Designing a nanobody against the Alkalimonas antiterminator Rof

The target, transcriptional antiterminator Rof from Alkalimonas: MIIDCDQHDWVEIFCLRRQLLLLNLLDGTALTVRATDTRNTVEQEYLLCETASGERAIPMLAIASIQPLHDCGQTDGEAIQLKLQEAPK

The starting nanobody (both chains are numbered sequentially): EVQLVESGGGLVQPGGSLRLSCTTSTSLSRFVQTGWYRQAPGKQRELVASIASDGNTFYADSMKGRFTISRDNARNTVFLEMNNLTTEDTAVYYCNAVEVRGLGEAERYWGQGTQVTVSS

Predicted starting complex, target first:
């Protein structure tokens, strides 16, 4: 069994670049955030980010998709999927 | 003011198909993403599918292969084609669109919903 790290690598890149992201959460919430770091607990991994109301930690399993954005708000490349394996689009 | 109007819902037999439409009151180019959520009685609203301004699509796992999202930018319309429907697909389907104006400035707009009922 092979663990797929490709999605985790993209999140690390976003944090290094302090990328503006649109997060679509599984519950329907839309958030624009700036990625800053990741944090692991014994139960799950979190994306640490800056939001308009302060810093937040968002469970990575709650994120349905990530759309990277330029600072102006325009899309910066393709959205990525954190929840699903390497199924074709 | 942004308005989203859904249509195309209704009653369909299991195994059947429906196509939902959502017309926005403004250009789709204003939104970084548009798409569909659904909510069945007693359940939380869940993402069904979305399409980004660059045309990239996303589908929830349970909808892959059965549902197709598309758009017609000239008509400001987003479509959801639903095939092989089962009773578990019975829900109110909500069109939605997301506008981003900068850091911390995102707004999601919702339609009023259209009922899809799958029953024999």
């Amino acid at each position: 069994m092979i663990i797929d790290c490709d999605q985790h690598d993209w999140v690390e890149i976003f944090c290094l670049r302090r990328q503006l992201l649109l997060l679509n959460l599984l519950d329907g919430t839309a958030l624009t955030v700036r990625a800053t770091d990741t944090r692991n607990t014994v139960e799950q991994e979190y994306l640490l980010c800056e939001t308009a109301s302060g810093e937040r930690a968002i469970p990575m399993l709650a994120i349905a998709s990530i759309q990277p954005l330029h600072d102006c708000g325009q899309t910066d490349g393709e959205a990525i999927q954190l929840k699903l394996q390497e199924a074709p689009k | 003011e942004v308005q989203l109007v859904e249509s195309g819902g209704g009653l369909v037999q299991p195994g059947g198909s429906l196509r939902l439409s959502c017309t926005t009151s403004t250009s789709l180019s204003r939104f970084v993403q548009t798409g569909w959520y659904r909510q069945a009685p007693g359940k939380q609203r869940e993402l069904v599918a979305s399409i980004a301004s660059d045309g990239n699509t996303f589908y929830a796992d349970s909808m892959k292969g059965r549902f197709t999202i598309s758009r017609d930018n000239a008509r400001n319309t987003v479509f959801l084609e639903m095939n092989n429907l089962t009773t578990e697909d019975t829900a109110v389907y909500y069109c939605n669109a997301v506008e981003v104006r900068g850091l911390g400035e995102a707004e999601r707009y919702w339609g009023q919903g259209t009922q899809v009922t799958v029953s024999s």

All structures and outcomes here come from computation, not from experiment.

1. Problem: Indicate whether glutamine in place of the nanobody's Val98, aspartate in place of Leu103 and lysine in place of Gly104 raise, lower or preserve predicted binding. Solution: They lower it sharply. In the starting design, Val98 rests on target Leu22, and Leu103 on target Leu20 and Val33. The variant has no reliable placement, possibly because polar groups replace two hydrophobic contacts. The starting design remains the template, the best design so far.

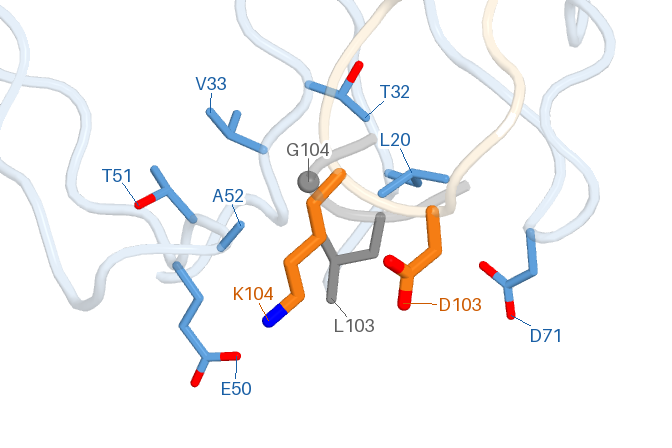
Aspartate 103 and lysine 104 near target Leu20, Thr32 and Val33, with old side chains gray, new ones orange and target residues blue. The close-ups each come from a single predicted structure, whose polar contacts are dashed; the text goes by what most predictions agree on, which may be fewer bonds.

2. Problem: With tryptophan in place of Phe58, leucine in place of Val100 and isoleucine in place of Ala106, is the nanobody expected to bind worse? Solution: Yes, much worse. Phe58 lies against target Ser65 and Gln81, and Val100 against target Leu22, Thr32 and Leu69. All three replacements are larger, so crowding is plausible, but no dependable complex emerges to confirm it.

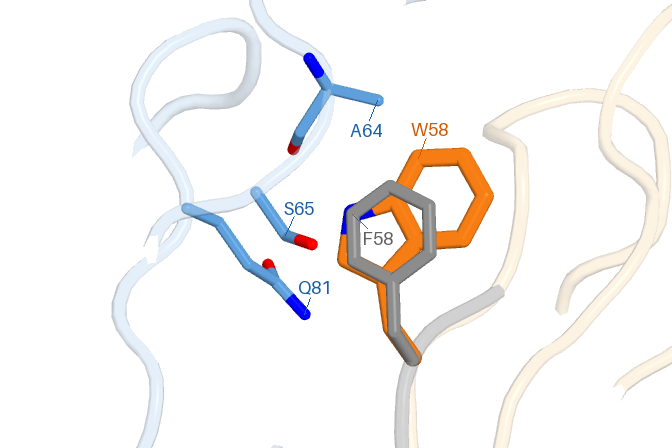
Tryptophan 58, laid onto the template's pose, near target Ala64, Ser65 and Gln81.

3. Problem: Are tyrosine in place of Ser53, lysine in place of Asp54 and tyrosine in place of Phe58 predicted to strengthen or weaken binding? Solution: To weaken it greatly. In CDR2, Ser53 and Asp54 only graze target Thr75 and Gly77, respectively. Added bulk or the reversed charge may suit this loop poorly, though the variant's position is too uncertain to tell.

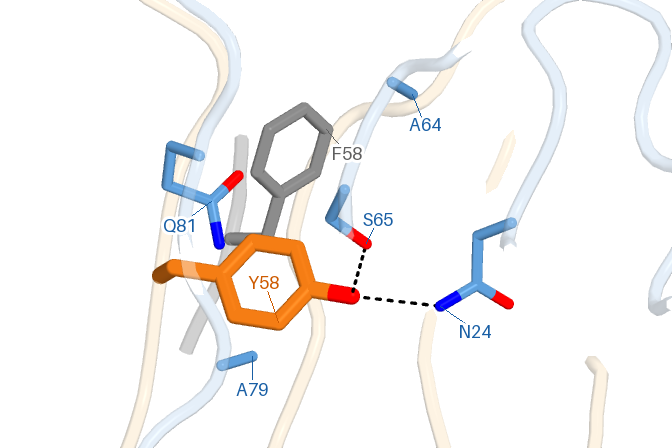
Tyrosine 58 near target Ser65, Ala79 and Gln81.

4. Problem: Indicate how predicted binding responds to leucine in place of Tyr59, histidine in place of Gly102 and tyrosine in place of Arg108. Solution: It falls steeply. The template's Gly102 backbone hydrogen-bonds to target Thr32, and its Arg108 to target Asn24 and the Gly28 backbone. With no trustworthy model of the variant, the cause stays open.

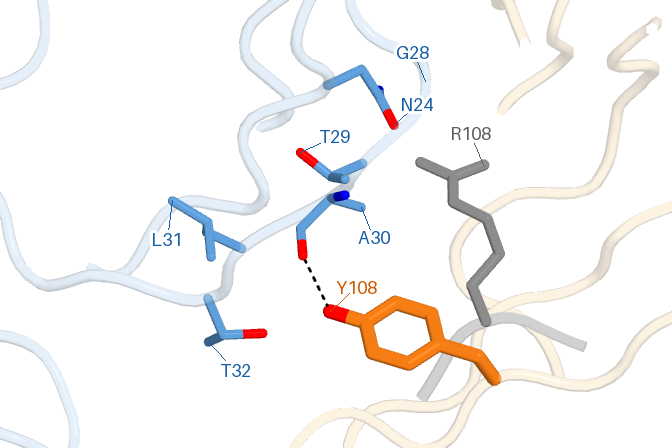
Tyrosine 108 near target Asn24, Gly28 and Ala30.

5. Problem: Is a variant with threonine in place of Ser53, arginine in place of Phe58 and asparagine in place of Gly102 expected to bind worse? Solution: Yes, far worse. A long, charged side chain replaces the ring beside target Ser65 and Gln81, and CDR3 gives up a flexible glycine. Either could matter, but the variant cannot be placed with confidence.

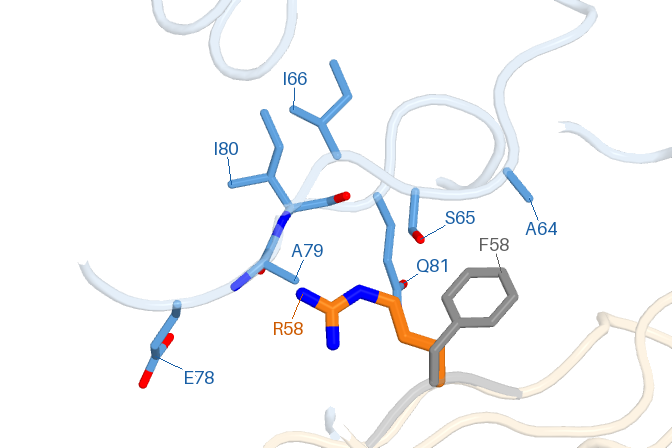
Arginine 58, laid onto the template's pose, near target Ser65, Glu78 and Gln81.

6. Problem: Are tyrosines in place of Thr57 and Glu105 predicted to strengthen or weaken binding? Solution: Neither; predicted binding stays about the same. Position 57 has no lasting contact before or after. Position 105 bonds to target Thr32 through its backbone, which tyrosine does equally well. The template is unchanged.

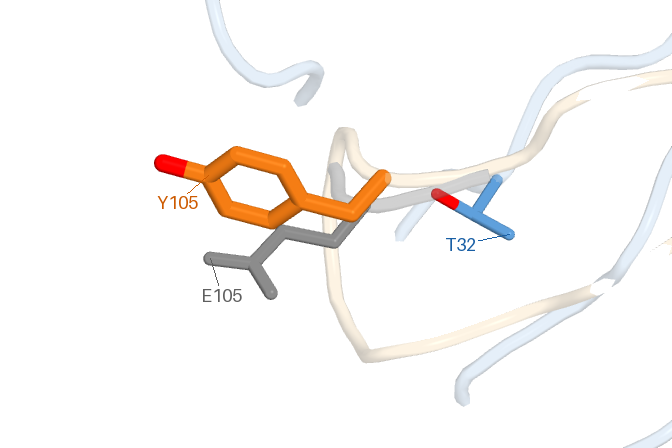
Tyrosine 105 beside target Thr32.

7. Problem: Indicate whether asparagine in place of Ala52, glutamate in place of Asp54 and threonine in place of Ala106 raise, lower or preserve predicted binding. Solution: They raise it. All three old residues only brush the target. Now Asn52 hydrogen-bonds to target Gln67, Glu54 to target Thr75, and both to the target's Gly77 backbone. Thr106 meets target Ala30 and bonds to Thr32, while the nanobody's Ser53 gains a bond to target Thr75. These polar links probably outweigh the backbone bonds lost at Gly102 and Gly104. This variant becomes the template.

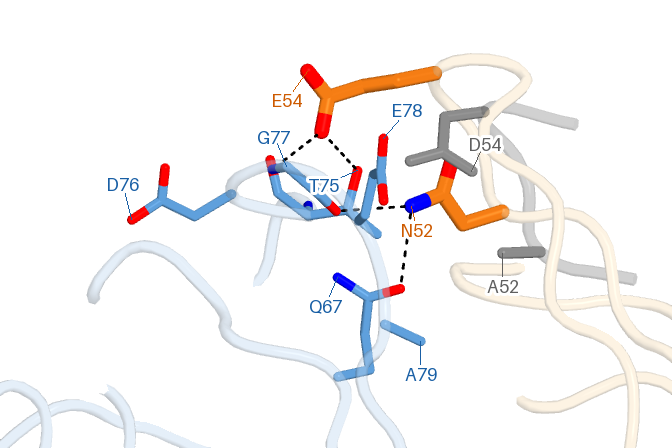
Asparagine 52 and glutamate 54 near target Gln67, Thr75 and Gly77.

8. Problem: With alanine in place of Ser53 and phenylalanine in place of Leu103, is binding expected to be worse? Solution: Yes, worse. Alanine lacks the hydroxyl that bonds to target Thr75. Phenylalanine reaches more of the target than leucine does, adding Leu20, Thr32, Glu50 and Ala52, but the nanobody's Val100 leaves target Thr32. Wider contact does not guarantee a better fit.

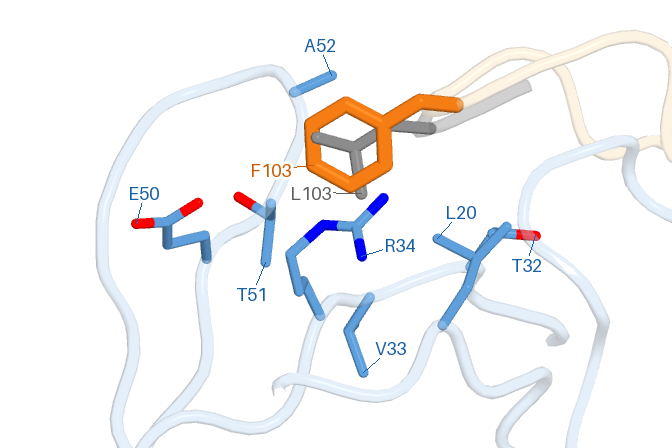
Phenylalanine 103 among target Leu20, Val33, Glu50 and Thr51.

9. Problem: Are leucine in place of Phe58 and aspartate in place of Gly104 predicted to strengthen or weaken binding? Solution: To strengthen it. Asp104 keeps the glycine's main-chain pairing with target Thr32, settles against target Thr51 and Ala52, and hydrogen-bonds to the Ala52 backbone. Leu58 retains only target Gln81 of the ring's contacts. The new anchor for CDR3 is a plausible explanation, but neither substitution is tested alone. Both enter the template.

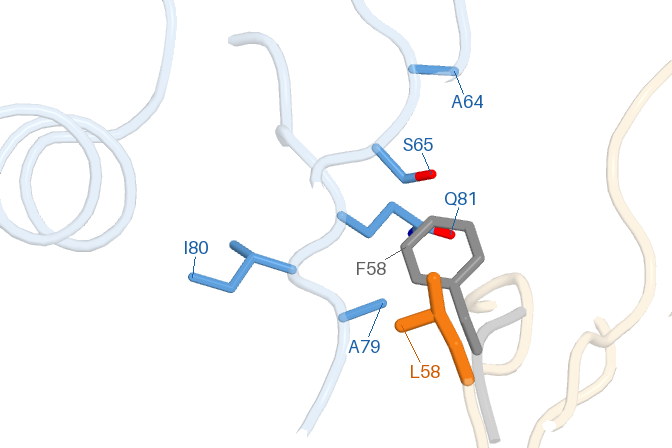
Leucine 58 near target Ala79, Ile80 and Gln81.

10. Problem: Indicate what valine in place of Leu58 and glutamate in place of Asp104 do to predicted binding. Solution: They lower it greatly. Glu104 bonds to target Thr51 instead of the Ala52 backbone. Val58 still touches target Gln81 and adds Ala79, but the salt bridge from framework Asp61 to target Lys83 disappears. Side-chain length may be critical at either site.

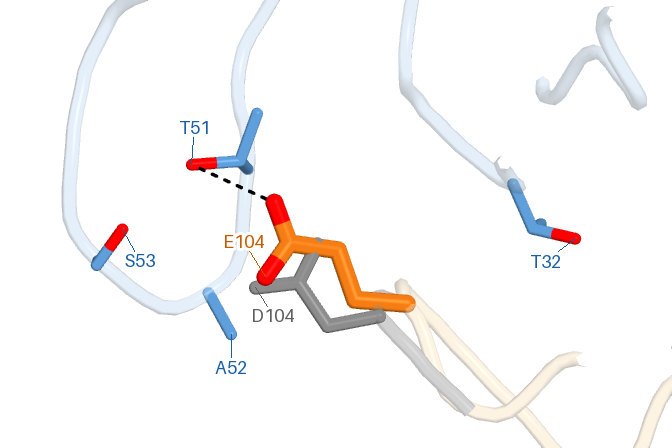
Glutamate 104 near target Thr32, Thr51 and Ala52.

11. Problem: Is a variant with isoleucine in place of Val100 and histidine in place of Asp104 expected to bind worse? Solution: Yes, worse. Ile100 keeps target Leu69 but loses Leu22 and Thr32. His104 touches target Ala52 without either of the aspartate's hydrogen bonds. The larger residues appear to unseat CDR3.

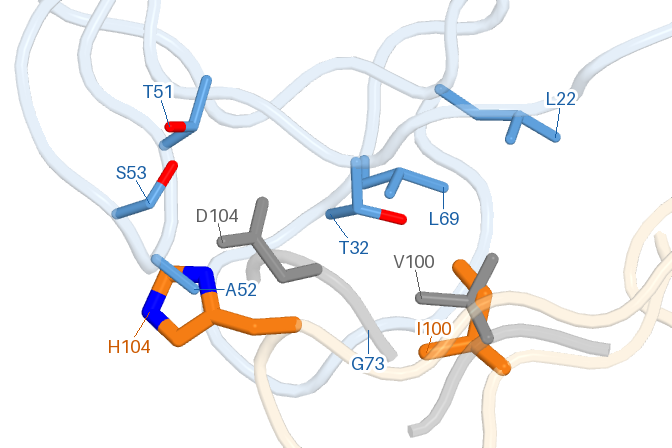
Isoleucine 100 and histidine 104 near target Thr32, Ala52 and Leu69.

12. Problem: Are asparagine in place of Gly102 and isoleucines in place of Leu103 and Arg108 predicted to strengthen or weaken binding? Solution: Neither; predicted binding barely moves. Ile108 trades the arginine's hydrogen bonds for a fit against target Thr29 and Ala30, and framework Trp110 gains a bond to the target's Gly28 backbone. However, Asn102 finds no stable partner, Ile103 shifts from target Val33 and Thr51 to Leu20 and Thr32, and Asp104 loses its pairing with target Thr32. Gains and losses may cancel, and the template stands.

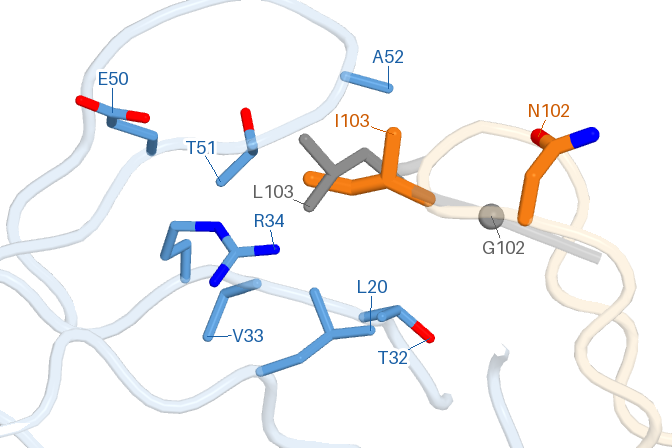
Asparagine 102 and isoleucine 103 near target Leu20, Thr32 and Val33.

13. Problem: Indicate whether aspartate in place of the nanobody's Val32 and tyrosine in place of its Ser53 raise, lower or preserve predicted binding. Solution: They lower it. Both old residues engage target Thr75, valine by nonpolar contact and serine by a hydrogen bond. Their replacements only skim the area, which likely loosens the hold on this loop.

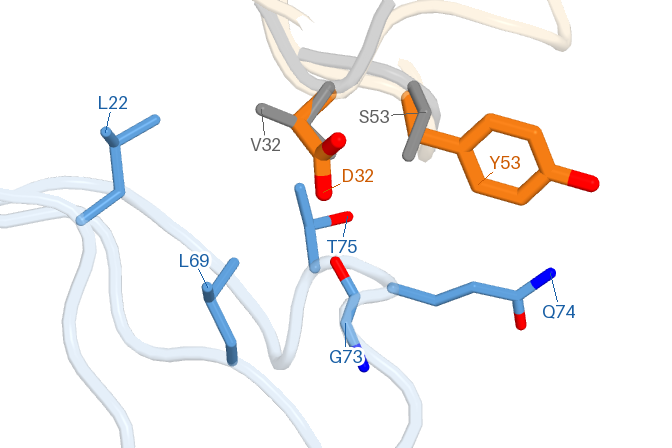
Aspartate 32 and tyrosine 53 near target Gly73, Gln74 and Thr75.

14. Problem: With threonine in place of Val100 and isoleucine in place of Arg108, is binding expected to be worse? Solution: No, better. Threonine is about valine's size, and exchanges its nonpolar contacts for a hydrogen bond to target Thr32. Ile108 again lies on target Thr29 and Ala30, Thr106 reaches target Leu31, and Trp110 bonds to the target's Gly28 backbone. CDR3 seems to sit more closely along this strand, although the nanobody's Val32 leaves target Thr75. Both substitutions join the template.

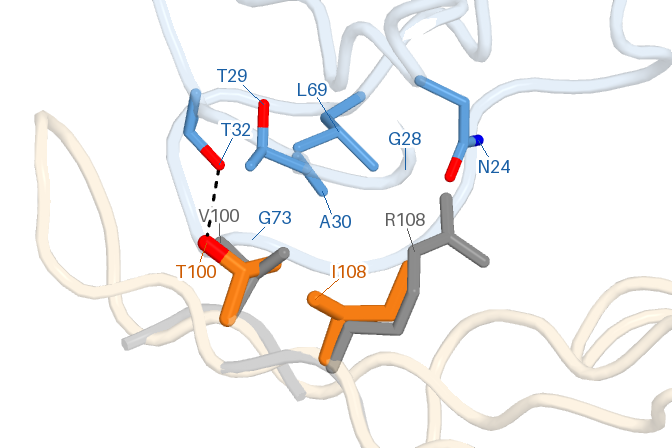
Threonine 100 and isoleucine 108 near target Thr29, Ala30 and Thr32.

15. Problem: On this template, are asparagine in place of Gly102 and isoleucine in place of Leu103 predicted to strengthen or weaken binding? Solution: To weaken it. Asn102, like glycine, scarcely reaches target Thr32. Ile103 exchanges target Val33 for Thr51 and Ala52, and neighboring Asp104 slips off that alanine. In round 12, Ile108 may have masked this pair's cost.

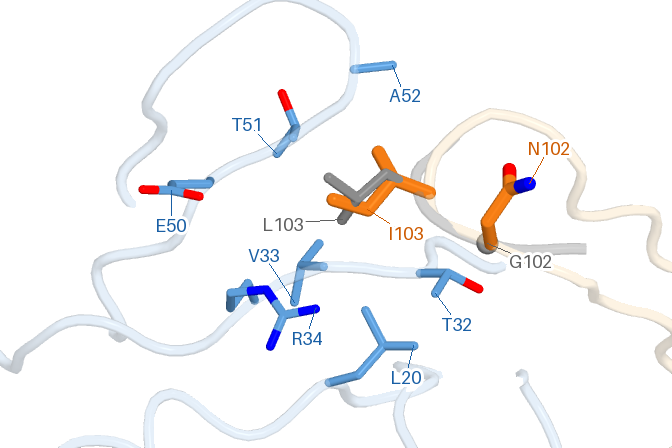
Asparagine 102 and isoleucine 103 near target Val33, Thr51 and Ala52.

16. Problem: Indicate how predicted binding responds to threonine in place of Gln33 and serine in place of Leu58. Solution: It drops sharply. Gln33, in CDR1, rests on target Leu22 and hydrogen-bonds to Asn24, whereas the shorter threonine meets target Gln67 instead. Leu58 covers target Ala79, Ile80 and Gln81 in this template, and serine offers just a hydrogen bond to Gln81. Both replacements probably lack the necessary reach.

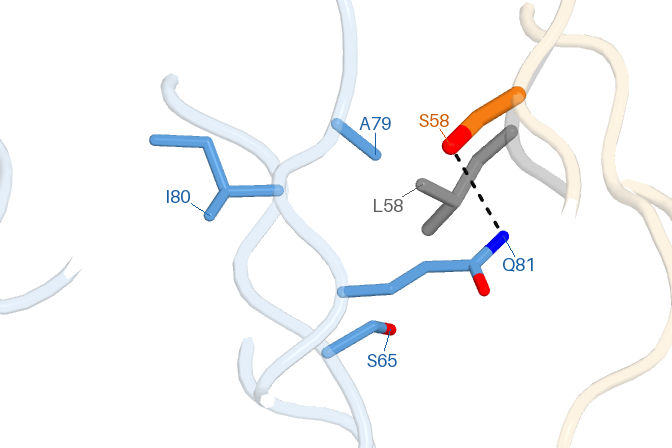
Serine 58 near target Ala79, Ile80 and Gln81.

17. Problem: Is a variant with leucine in place of Arg101 and isoleucine in place of Leu103 expected to bind worse? Solution: Yes, worse. Neither residue at 101 holds on to the target. Ile103 keeps target Leu20 and Val33 and adds Thr51 and Ala52, while Thr106 loses target Leu31. These contacts do not clearly explain the decline.

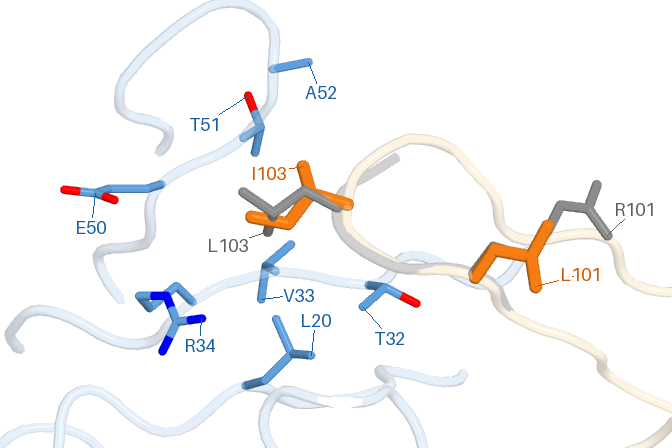
Leucine 101 and isoleucine 103 near target Leu20, Val33 and Thr51.

18. Problem: Are methionine in place of Asn56, asparagine in place of Gly102 and isoleucine in place of Leu103 predicted to strengthen or weaken binding? Solution: To weaken it greatly. Met56 keeps the contact with target Glu78 and adds Gly77, while Asn102 stays peripheral. Ile103 leaves target Leu20, Thr106 leaves target Leu31, and Ile108 leaves target Thr29, suggesting a shift along CDR3.

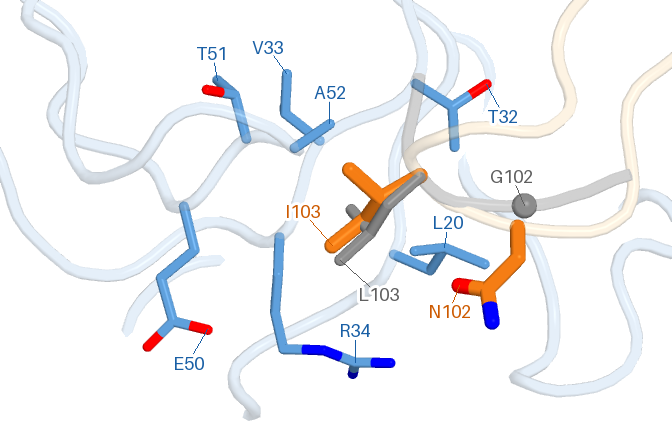
Asparagine 102 and isoleucine 103 near target Leu20, Val33 and Ala52.

19. Problem: Indicate whether methionine in place of Asn56 and asparagine in place of Gly102 raise, lower or preserve predicted binding. Solution: They lower it. Met56 again adds target Gly77, and Asn102 only grazes target Thr32, so the contacts give no clear cause. The loss is smaller than in round 18, which differs only by Ile103. Leucine is therefore favored there, perhaps because isoleucine branches closer to the backbone.

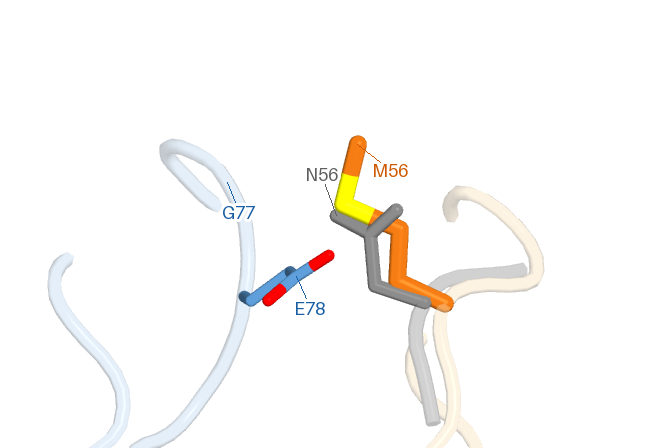
Methionine 56 beside target Gly77 and Glu78.

The best design overall is the template from round 14, carrying Asn52, Glu54, Leu58, Thr100, Asp104, Thr106 and Ile108. It is predicted to bind far better than the starting nanobody, with moderate confidence in the modelled interface.

Its sequence: EVQLVESGGGLVQPGGSLRLSCTTSTSLSRFVQTGWYRQAPGKQRELVASINSEGNTLYADSMKGRFTISRDNARNTVFLEMNNLTTEDTAVYYCNAVETRGLDETEIYWGQGTQVTVSS

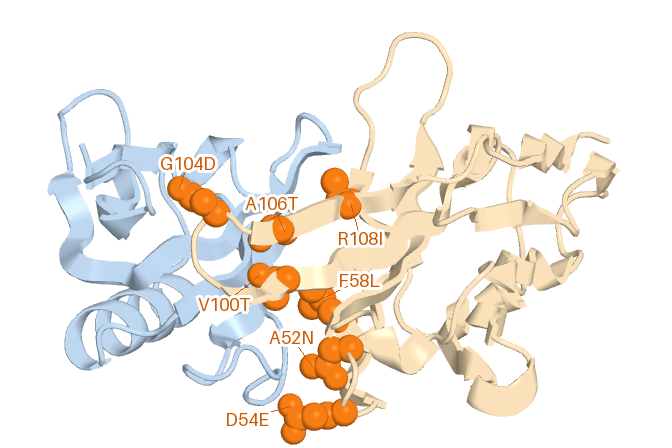
The final complex, with the target pale blue, the nanobody pale orange and the substituted side chains as orange spheres.

The predictions favor a CDR3 that follows the target strand from Gly28 to Val33. Target Thr32 is the hub, taking hydrogen bonds from small polar residues at nanobody positions 100 and 106 and from the backbone at 104. Aspartate at 104 also secures the target's Ala52 backbone. Nonpolar residues flank these bonds: leucine at 103 on target Leu20 and Val33, isoleucine at 108 on target Thr29 and Ala30, and valine at 98 on target Leu22.

In CDR2, the predictions favor hydrogen-bonding side chains at 52, 53 and 54, facing target Gln67, Thr75 and Gly77, and leucine at 58 over target Ala79 to Gln81. The nanobody's Gln33 bond to target Asn24 and its Asp61 salt bridge to target Lys83 appear worth keeping.

Most warnings rest on combined substitutions, so they are tentative. The predictions argue against replacing the nanobody's Leu103 or Gly102, losing its Ser53, enlarging positions 100 or 104, and putting anything much bulkier or smaller than leucine at 58.